Nanobody variants against nucleoid-associated protein F4038_02990

The target was nucleoid-associated protein F4038_02990, from the Terrabacteria group.

Target sequence: MFRPARSNKTRGQGVAGAGGFSPDMLRRAQELQTQLAEAQDELKEATVEASVGGGVVSVRLGGDHKLREVTIDPDVVDPDDTEMLQDLILAAVNEAQDRLEEMQQERMSGLTDGLSLPGLQ

Starting nanobody, numbered sequentially along the chain: EVQVVESGGGLVQPGGSLRLSCAASGFSAGFTIDAFGWYRQAPGNQHERVAIIFIDGTIFYPDSVKGRFTISRDNAKNTGYLQMNSLKSEDTAVYYCAAIDRGHGIPKYWGQGTQVTVSS

In silico complex, binder last:
Amino acid sequence: MFRPARSNKTRGQGVAGAGGFSPDMLRRAQELQTQLAEAQDELKEATVEASVGGGVVSVRLGGDHKLREVTIDPDVVDPDDTEMLQDLILAAVNEAQDRLEEMQQERMSGLTDGLSLPGLQ
Amino acid sequence: EVQVVESGGGLVQPGGSLRLSCAASGFSAGFTIDAFGWYRQAPGNQHERVAIIFIDGTIFYPDSVKGRFTISRDNAKNTGYLQMNSLKSEDTAVYYCAAIDRGHGIPKYWGQGTQVTVSS
Repeated sequence: MFRPARSNKTRGQGVAGAGGFSPDMLRRAQELQTQLAEAQDELKEATVEASVGGGVVSVRLGGDHKLREVTIDPDVVDPDDTEMLQDLILAAVNEAQDRLEEMQQERMSGLTDGLSLPGLQ
Repeated sequence: EVQVVESGGGLVQPGGSLRLSCAASGFSAGFTIDAFGWYRQAPGNQHERVAIIFIDGTIFYPDSVKGRFTISRDNAKNTGYLQMNSLKSEDTAVYYCAAIDRGHGIPKYWGQGTQVTVSS
């Protein structure tokens, strides 16, 4: 999906101003660099949620891979069956990790497609 | 009144199969149980959970029965099932069903148990 920028010749003219960048092309390159940095920061702050057991356990996971929230329905908290809660928590966290990886991959893929510089048009 | 009744226990040879049923009743029409769990207790031992199935189809098994036991449910009948295959003498126990009902203060309703005996 990334299209390589057309190489400059030592003296040749590709587009107008082939011996240097136009001021508009430099400004666009700097704007794209800033947008990429902002998008990477936003990915760290983004969150995903996962619920299991019909909603009895839910988690919210941040792009920094830290849990931001855990919600547990009191009706699955049983001191004589802690294994049920353990299983539900493991399932919720693992699902949240899978969703986070999908979200980050989709956002970075969409961003790099938008940052493609086809021939420095 | 809420009731949970197990059935399907009995005597079986090692390697055999049994199917347990857990019927939950006494709920309002159209109500669906949030989860069915199967537990077992041999004399002198603590309860062991051997399967649980939630309303969204989430299922858990311990390693001791994984691959041999299969839990399922029929939501229209509020009935849970436990198919037990490749039974071993160590599976001998009283099997109890628990029905989990959210939002009513006492989350589990227990049956009285059904005996499963695996003996040659």

All structures here were computed rather than measured, so every effect on binding is a prediction.

The first trial made the substitution p.Phe60Asn in the binder's CDR2, where Phe60 rested against the target's helical residues Asp87, Leu88 and Ala91. Predicted affinity went down, and the starting design remained the reference, the best design so far. The variant could not be placed reliably on the target. A small polar amide probably could not replace the ring's packing against the helix.

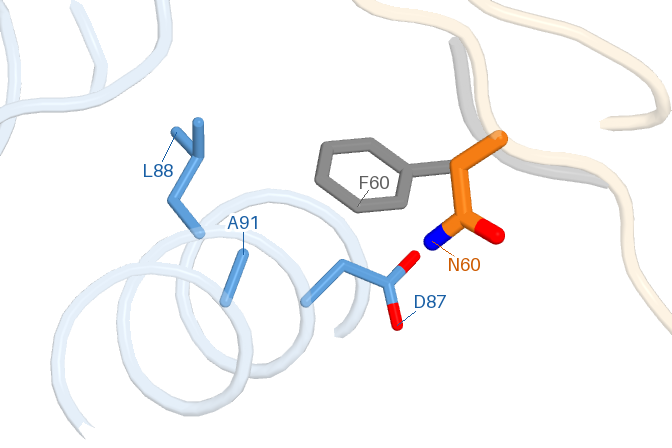
The substitution p.Phe60Asn laid onto the reference pose, with the old side chain gray, the new one orange, and target residues Asp87, Leu88 and Ala91 blue. Throughout, dashed lines are the polar contacts of just the one model drawn; a bond that most other predictions lack is treated as absent in the text.

The second trial paired p.Thr32Ser in CDR1 with p.Asp101Ile in CDR3. Thr32 had no steady contact, and Asp101 only grazed the target's Asp75. With both substitutions, engagement was predicted to be enhanced, and this design became the reference. Ser32 still made no steady contact, Ile101 still grazed Asp75, and the binder's Arg102 lost its packing on target Val56. Removing a negative charge near an acidic surface may have helped, but neither substitution was tested alone.

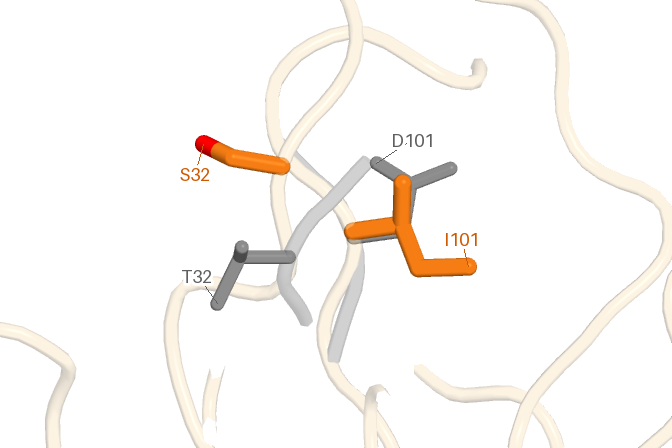
The substitutions p.Asp101Ile and p.Thr32Ser, with no target residue near enough to draw.

The third trial introduced p.Phe54His in CDR2. Phe54 lay against the target's Gly53, Val56, Met84 and Leu88. Under this substitution, the modelled interface became far weaker. No dependable pose emerged, likely because the smaller, more polar histidine ring suited this greasy patch poorly.

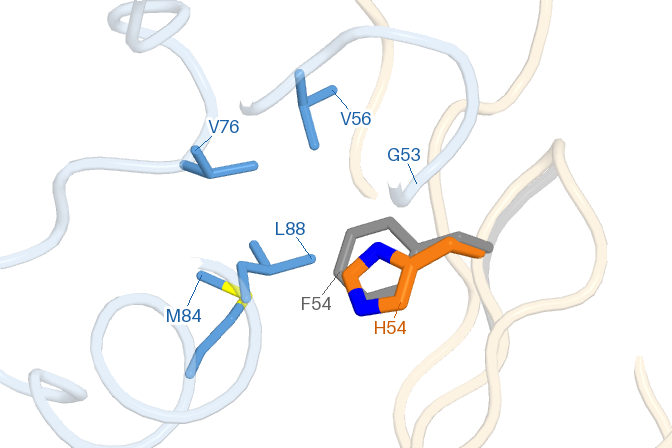
The substitution p.Phe54His laid onto the reference pose, with target Gly53, Val56, Val76, Met84 and Leu88.

The fourth trial combined p.Thr58Met in CDR2 with p.Ile101Arg. Thr58 hydrogen-bonded to the backbone of target Gly53, while Ile101 brushed target Asp75. With this pair, the binder was expected to bind much less tightly, and its position on the target was uncertain. Methionine lacks the hydroxyl for that hydrogen bond, although the arginine could also have been responsible.

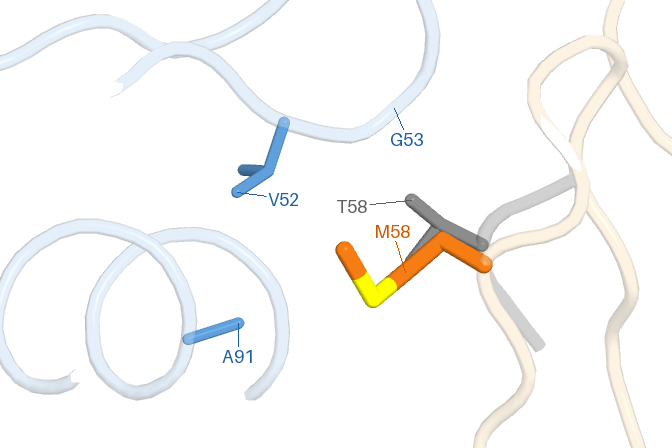
The substitution p.Thr58Met, with target Val52, Gly53 and Ala91.

The fifth trial made p.His104Asp in CDR3, where the histidine had no lasting contact with the target. The computed verdict was an improvement, and Asp104 joined the reference. The aspartate only skimmed target Asp75, while the binder's Tyr39 and Pro107 gained packing on target Asp81 and Asp78, respectively. Its own contact did not explain the gain, though the loop may have settled differently.

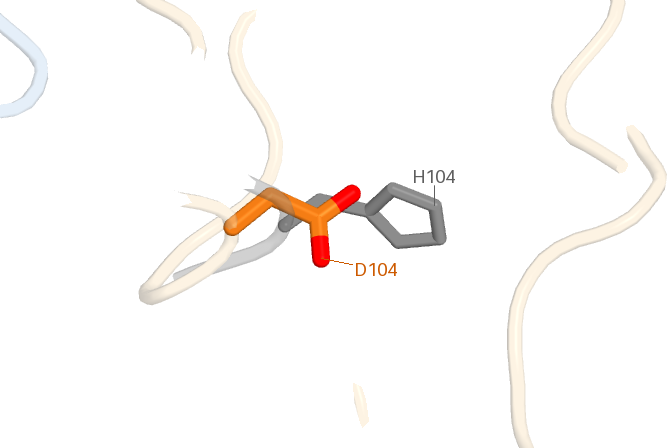
The substitution p.His104Asp, with no target residue near enough to draw.

The sixth trial tested p.Phe60Val, replacing the ring that covered target Asp87, Leu88 and Ala91. Predicted affinity fell sharply, and no reliable pose was found. Valine is hydrophobic but short, which suggested that nonpolar character alone was not enough here.

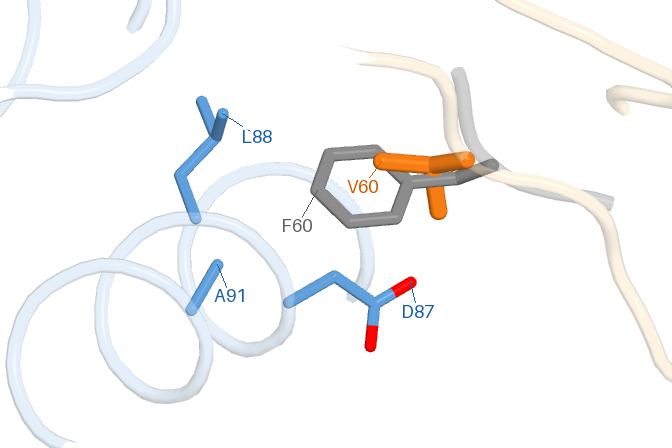
The substitution p.Phe60Val, with target Asp87, Leu88 and Ala91.

The seventh trial made p.Ile52Phe in CDR2, where Ile52 touched target Met84. Once the binder took on phenylalanine, its engagement was predicted to be impaired. Phe52 still touched Met84, the binder's Arg49 gained packing on target Glu83, and the backbone of binder Gly105 gained a hydrogen bond to target Asp75. These added contacts did not account for the decline, but the larger ring may have fitted less comfortably.

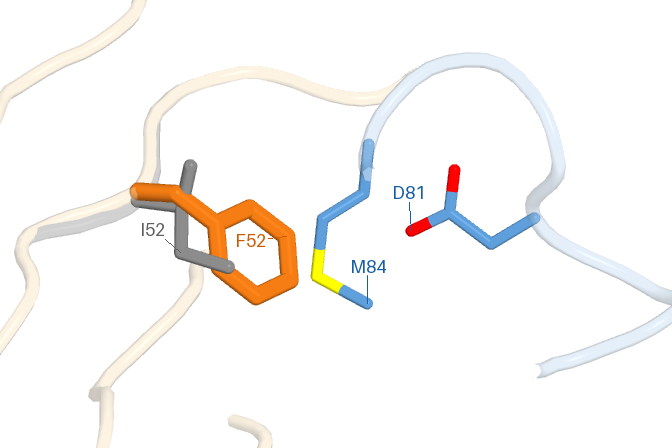
The substitution p.Ile52Phe, with target Asp81 and Met84.

The eighth trial introduced p.Pro107Trp in CDR3, where the proline leaned on target Asp78. The modelled interface became much weaker, with no trustworthy pose. Proline restricts the backbone, so a bulky tryptophan may have both loosened and crowded the loop.

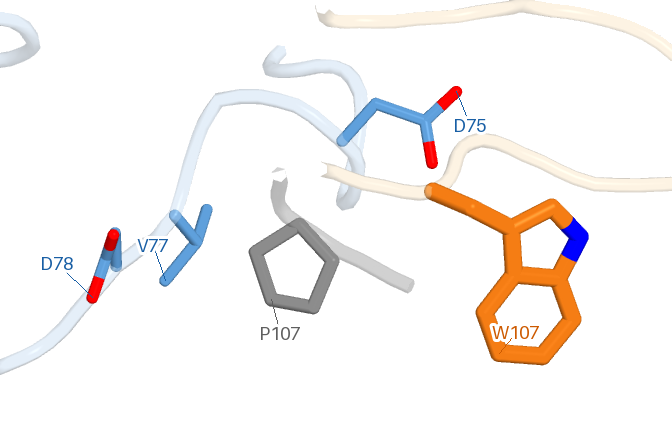
The substitution p.Pro107Trp laid onto the reference pose, with target Asp75, Val77 and Asp78.

The ninth trial made p.Phe60Lys, again at the ring facing target Asp87, Leu88 and Ala91. With lysine, the binder was expected to bind far less tightly, and it could not be positioned with confidence. Any attraction to Asp87 apparently failed to repay the loss of a broad packing surface.

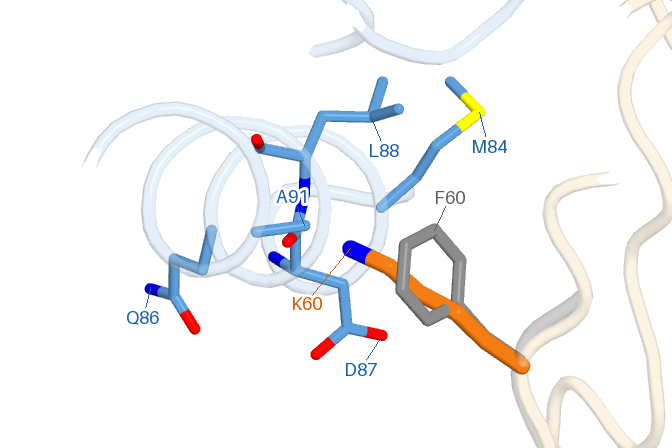
The substitution p.Phe60Lys laid onto the reference pose, with target Met84, Gln86, Asp87, Leu88 and Ala91.

The tenth trial tested p.Asp56Gln in CDR2. Asp56 sat against the target's loop residues Gly53 and Gly54 and hydrogen-bonded to their backbone. The computed verdict was a large impairment, and the pose was uncertain. Glycines leave their backbone accessible, and the short aspartate probably met it with a geometry that the longer, neutral glutamine could not match.

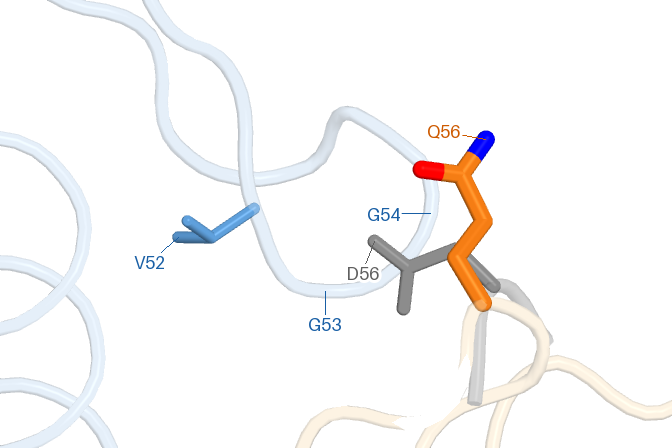
The substitution p.Asp56Gln, with target Val52, Gly53 and Gly54.

The eleventh trial joined p.Ala29Ser in CDR1 with p.Pro107Glu. Ala29 had no stable contact, and Pro107 rested on target Asp78. Predicted affinity dropped steeply, leaving no reliable pose. Trading a rigid proline for a negative charge beside Asp78 was a plausible cause, but the serine's share could not be separated.

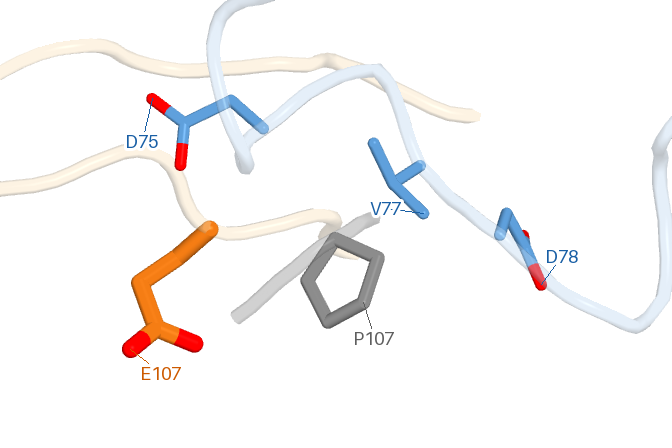
The substitution p.Pro107Glu laid onto the reference pose, with target Asp75, Val77 and Asp78.

The twelfth trial made p.Phe60Met, placing a long nonpolar side chain where the ring met target Asp87, Leu88 and Ala91. Engagement was predicted to be severely impaired, and no convincing pose emerged. Since asparagine, valine, lysine and methionine all fell short, this part of the helix seemed to prefer a flat aromatic partner.

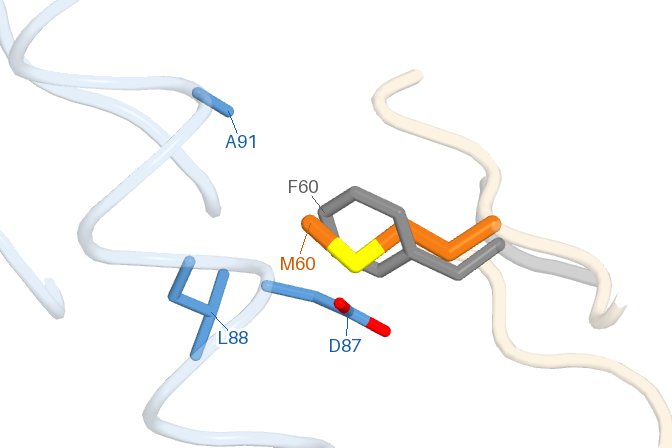
The substitution p.Phe60Met, with target Asp87, Leu88 and Ala91.

The thirteenth trial combined p.Asp34Ser in CDR1 with p.Phe54Pro. Asp34 sat near the like charges of target Asp73 and Asp75, and Phe54 covered target Gly53, Val56, Met84 and Leu88. Under this pair, the modelled interface became far weaker, with no dependable pose. Losing the ring may have outweighed any relief of repulsion, though the two effects were not isolated.

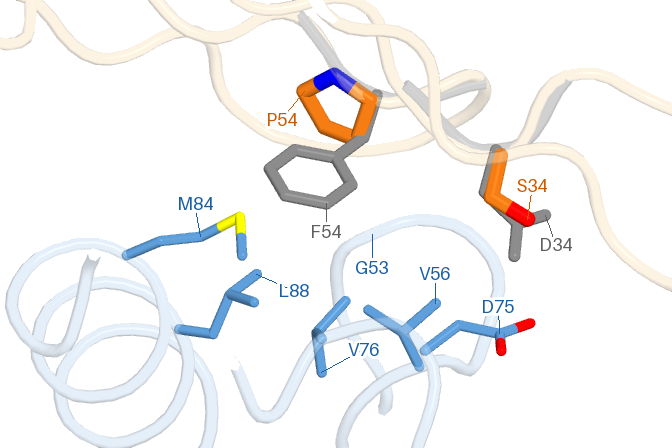
The substitutions p.Phe54Pro and p.Asp34Ser laid onto the reference pose, with target Gly53, Val56, Asp75, Val76, Met84 and Leu88.

The fourteenth trial introduced p.Arg102Pro in CDR3. Arg102 formed a salt bridge with target Asp73 and a hydrogen bond to the backbone of target Gly54. With proline, the binder was expected to bind less tightly. Pro102 merely brushed target Asp75, so the loss of those polar interactions was the likely cause.

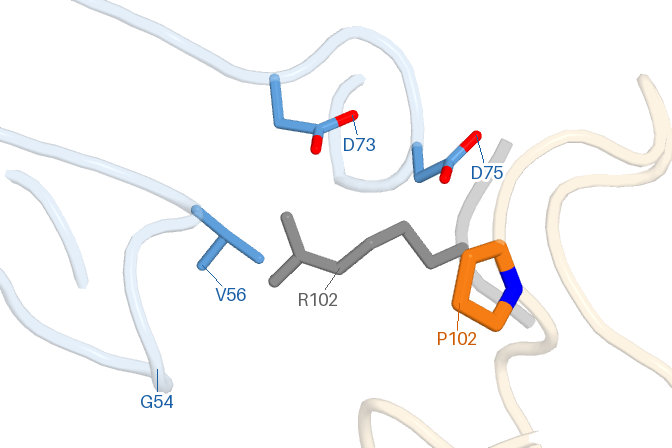
The substitution p.Arg102Pro, with target Gly54, Val56, Asp73 and Asp75.

The fifteenth trial made p.Asp34Leu, at the aspartate near target Asp73 and Asp75. The computed verdict was an improvement, and this variant became the reference. Leu34 packed against target Val56, which the binder's Phe54 no longer touched. The substitution probably helped by replacing charge repulsion with a hydrophobic contact.

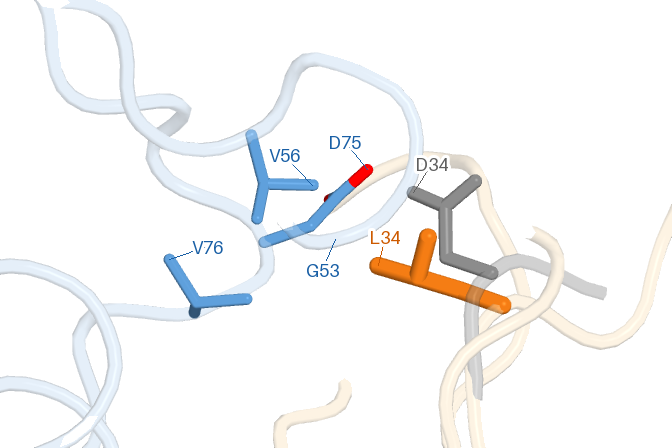
The substitution p.Asp34Leu, with target Gly53, Val56, Asp75 and Val76.

The sixteenth trial paired p.Thr58Ser with p.Ile100Tyr. Thr58 hydrogen-bonded to the backbone of target Gly53, and Ile100 in CDR3 touched target Met84. Predicted affinity went down sharply. Ser58 only grazed target Val52 and Gly53, while Tyr100 kept the Met84 contact and hydrogen-bonded to target Asp78. The binder's Lys108 lost its packing and salt bridge with target Asp81, which paired instead with binder Arg49. Either the missing backbone bond or a rearrangement around the larger tyrosine could have been to blame.

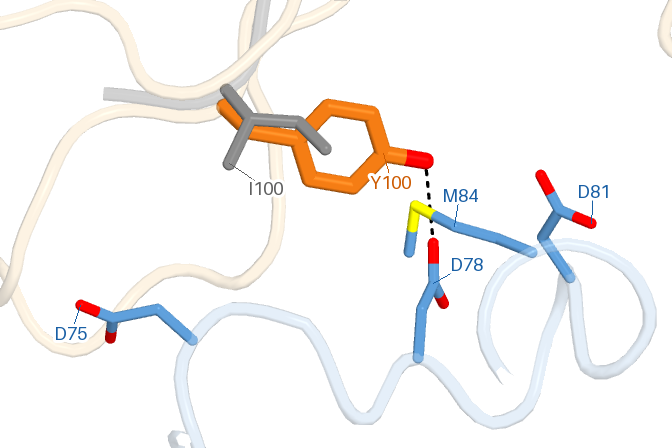
The substitution p.Ile100Tyr, with target Asp75, Asp78, Asp81 and Met84.

The best design overall came from the fifteenth trial and carried p.Thr32Ser, p.Asp34Leu, p.Asp101Ile and p.His104Asp. It was predicted to bind far better than the start, with moderate confidence in the modelled interface.

Final sequence: EVQVVESGGGLVQPGGSLRLSCAASGFSAGFSILAFGWYRQAPGNQHERVAIIFIDGTIFYPDSVKGRFTISRDNAKNTGYLQMNSLKSEDTAVYYCAAIIRGDGIPKYWGQGTQVTVSS

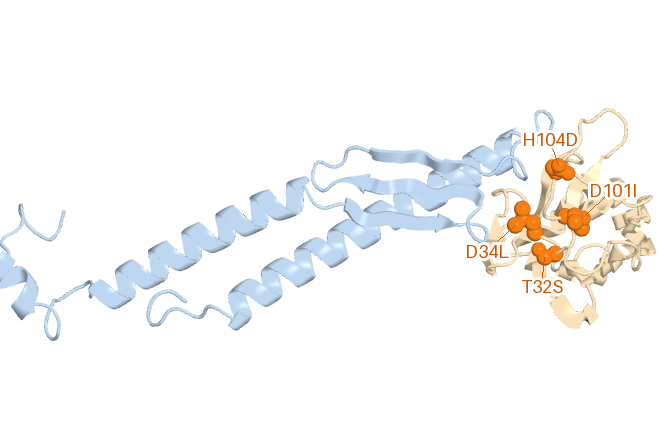
The whole final complex, with the target pale blue, the binder pale orange, and side chains that differ from the start as orange spheres.

Against this target, the predictions favored a hydrophobic center on the binder. Phenylalanines at 54 and 60 covered the target helix around Met84, Leu88 and Ala91, isoleucines at 52 and 100 met target Met84, and leucine at 34 reached target Val56. Beside them, the binder's short polar Asp56 and Thr58 bonded to the backbone of the target's glycine loop.

The predictions also favored keeping positive or hydrogen-bonding partners for the target's aspartates. Binder Arg102 paired with target Asp73, Lys108 with Asp78 and Asp81, and framework Arg49 with Asp87. The binder's Tyr39 and Gly103 backbone bonded to target Asp81 and Asp75, respectively. Of these partners, only Arg102 was tested directly.

The changes to avoid were replacing either phenylalanine, enlarging Ile52, lengthening Asp56, and giving up Arg102 or the compact, rigid Pro107. Charge depended on position: the predictions preferred leucine to aspartate at 34, yet aspartate to histidine at 104, on the fringe of the interface.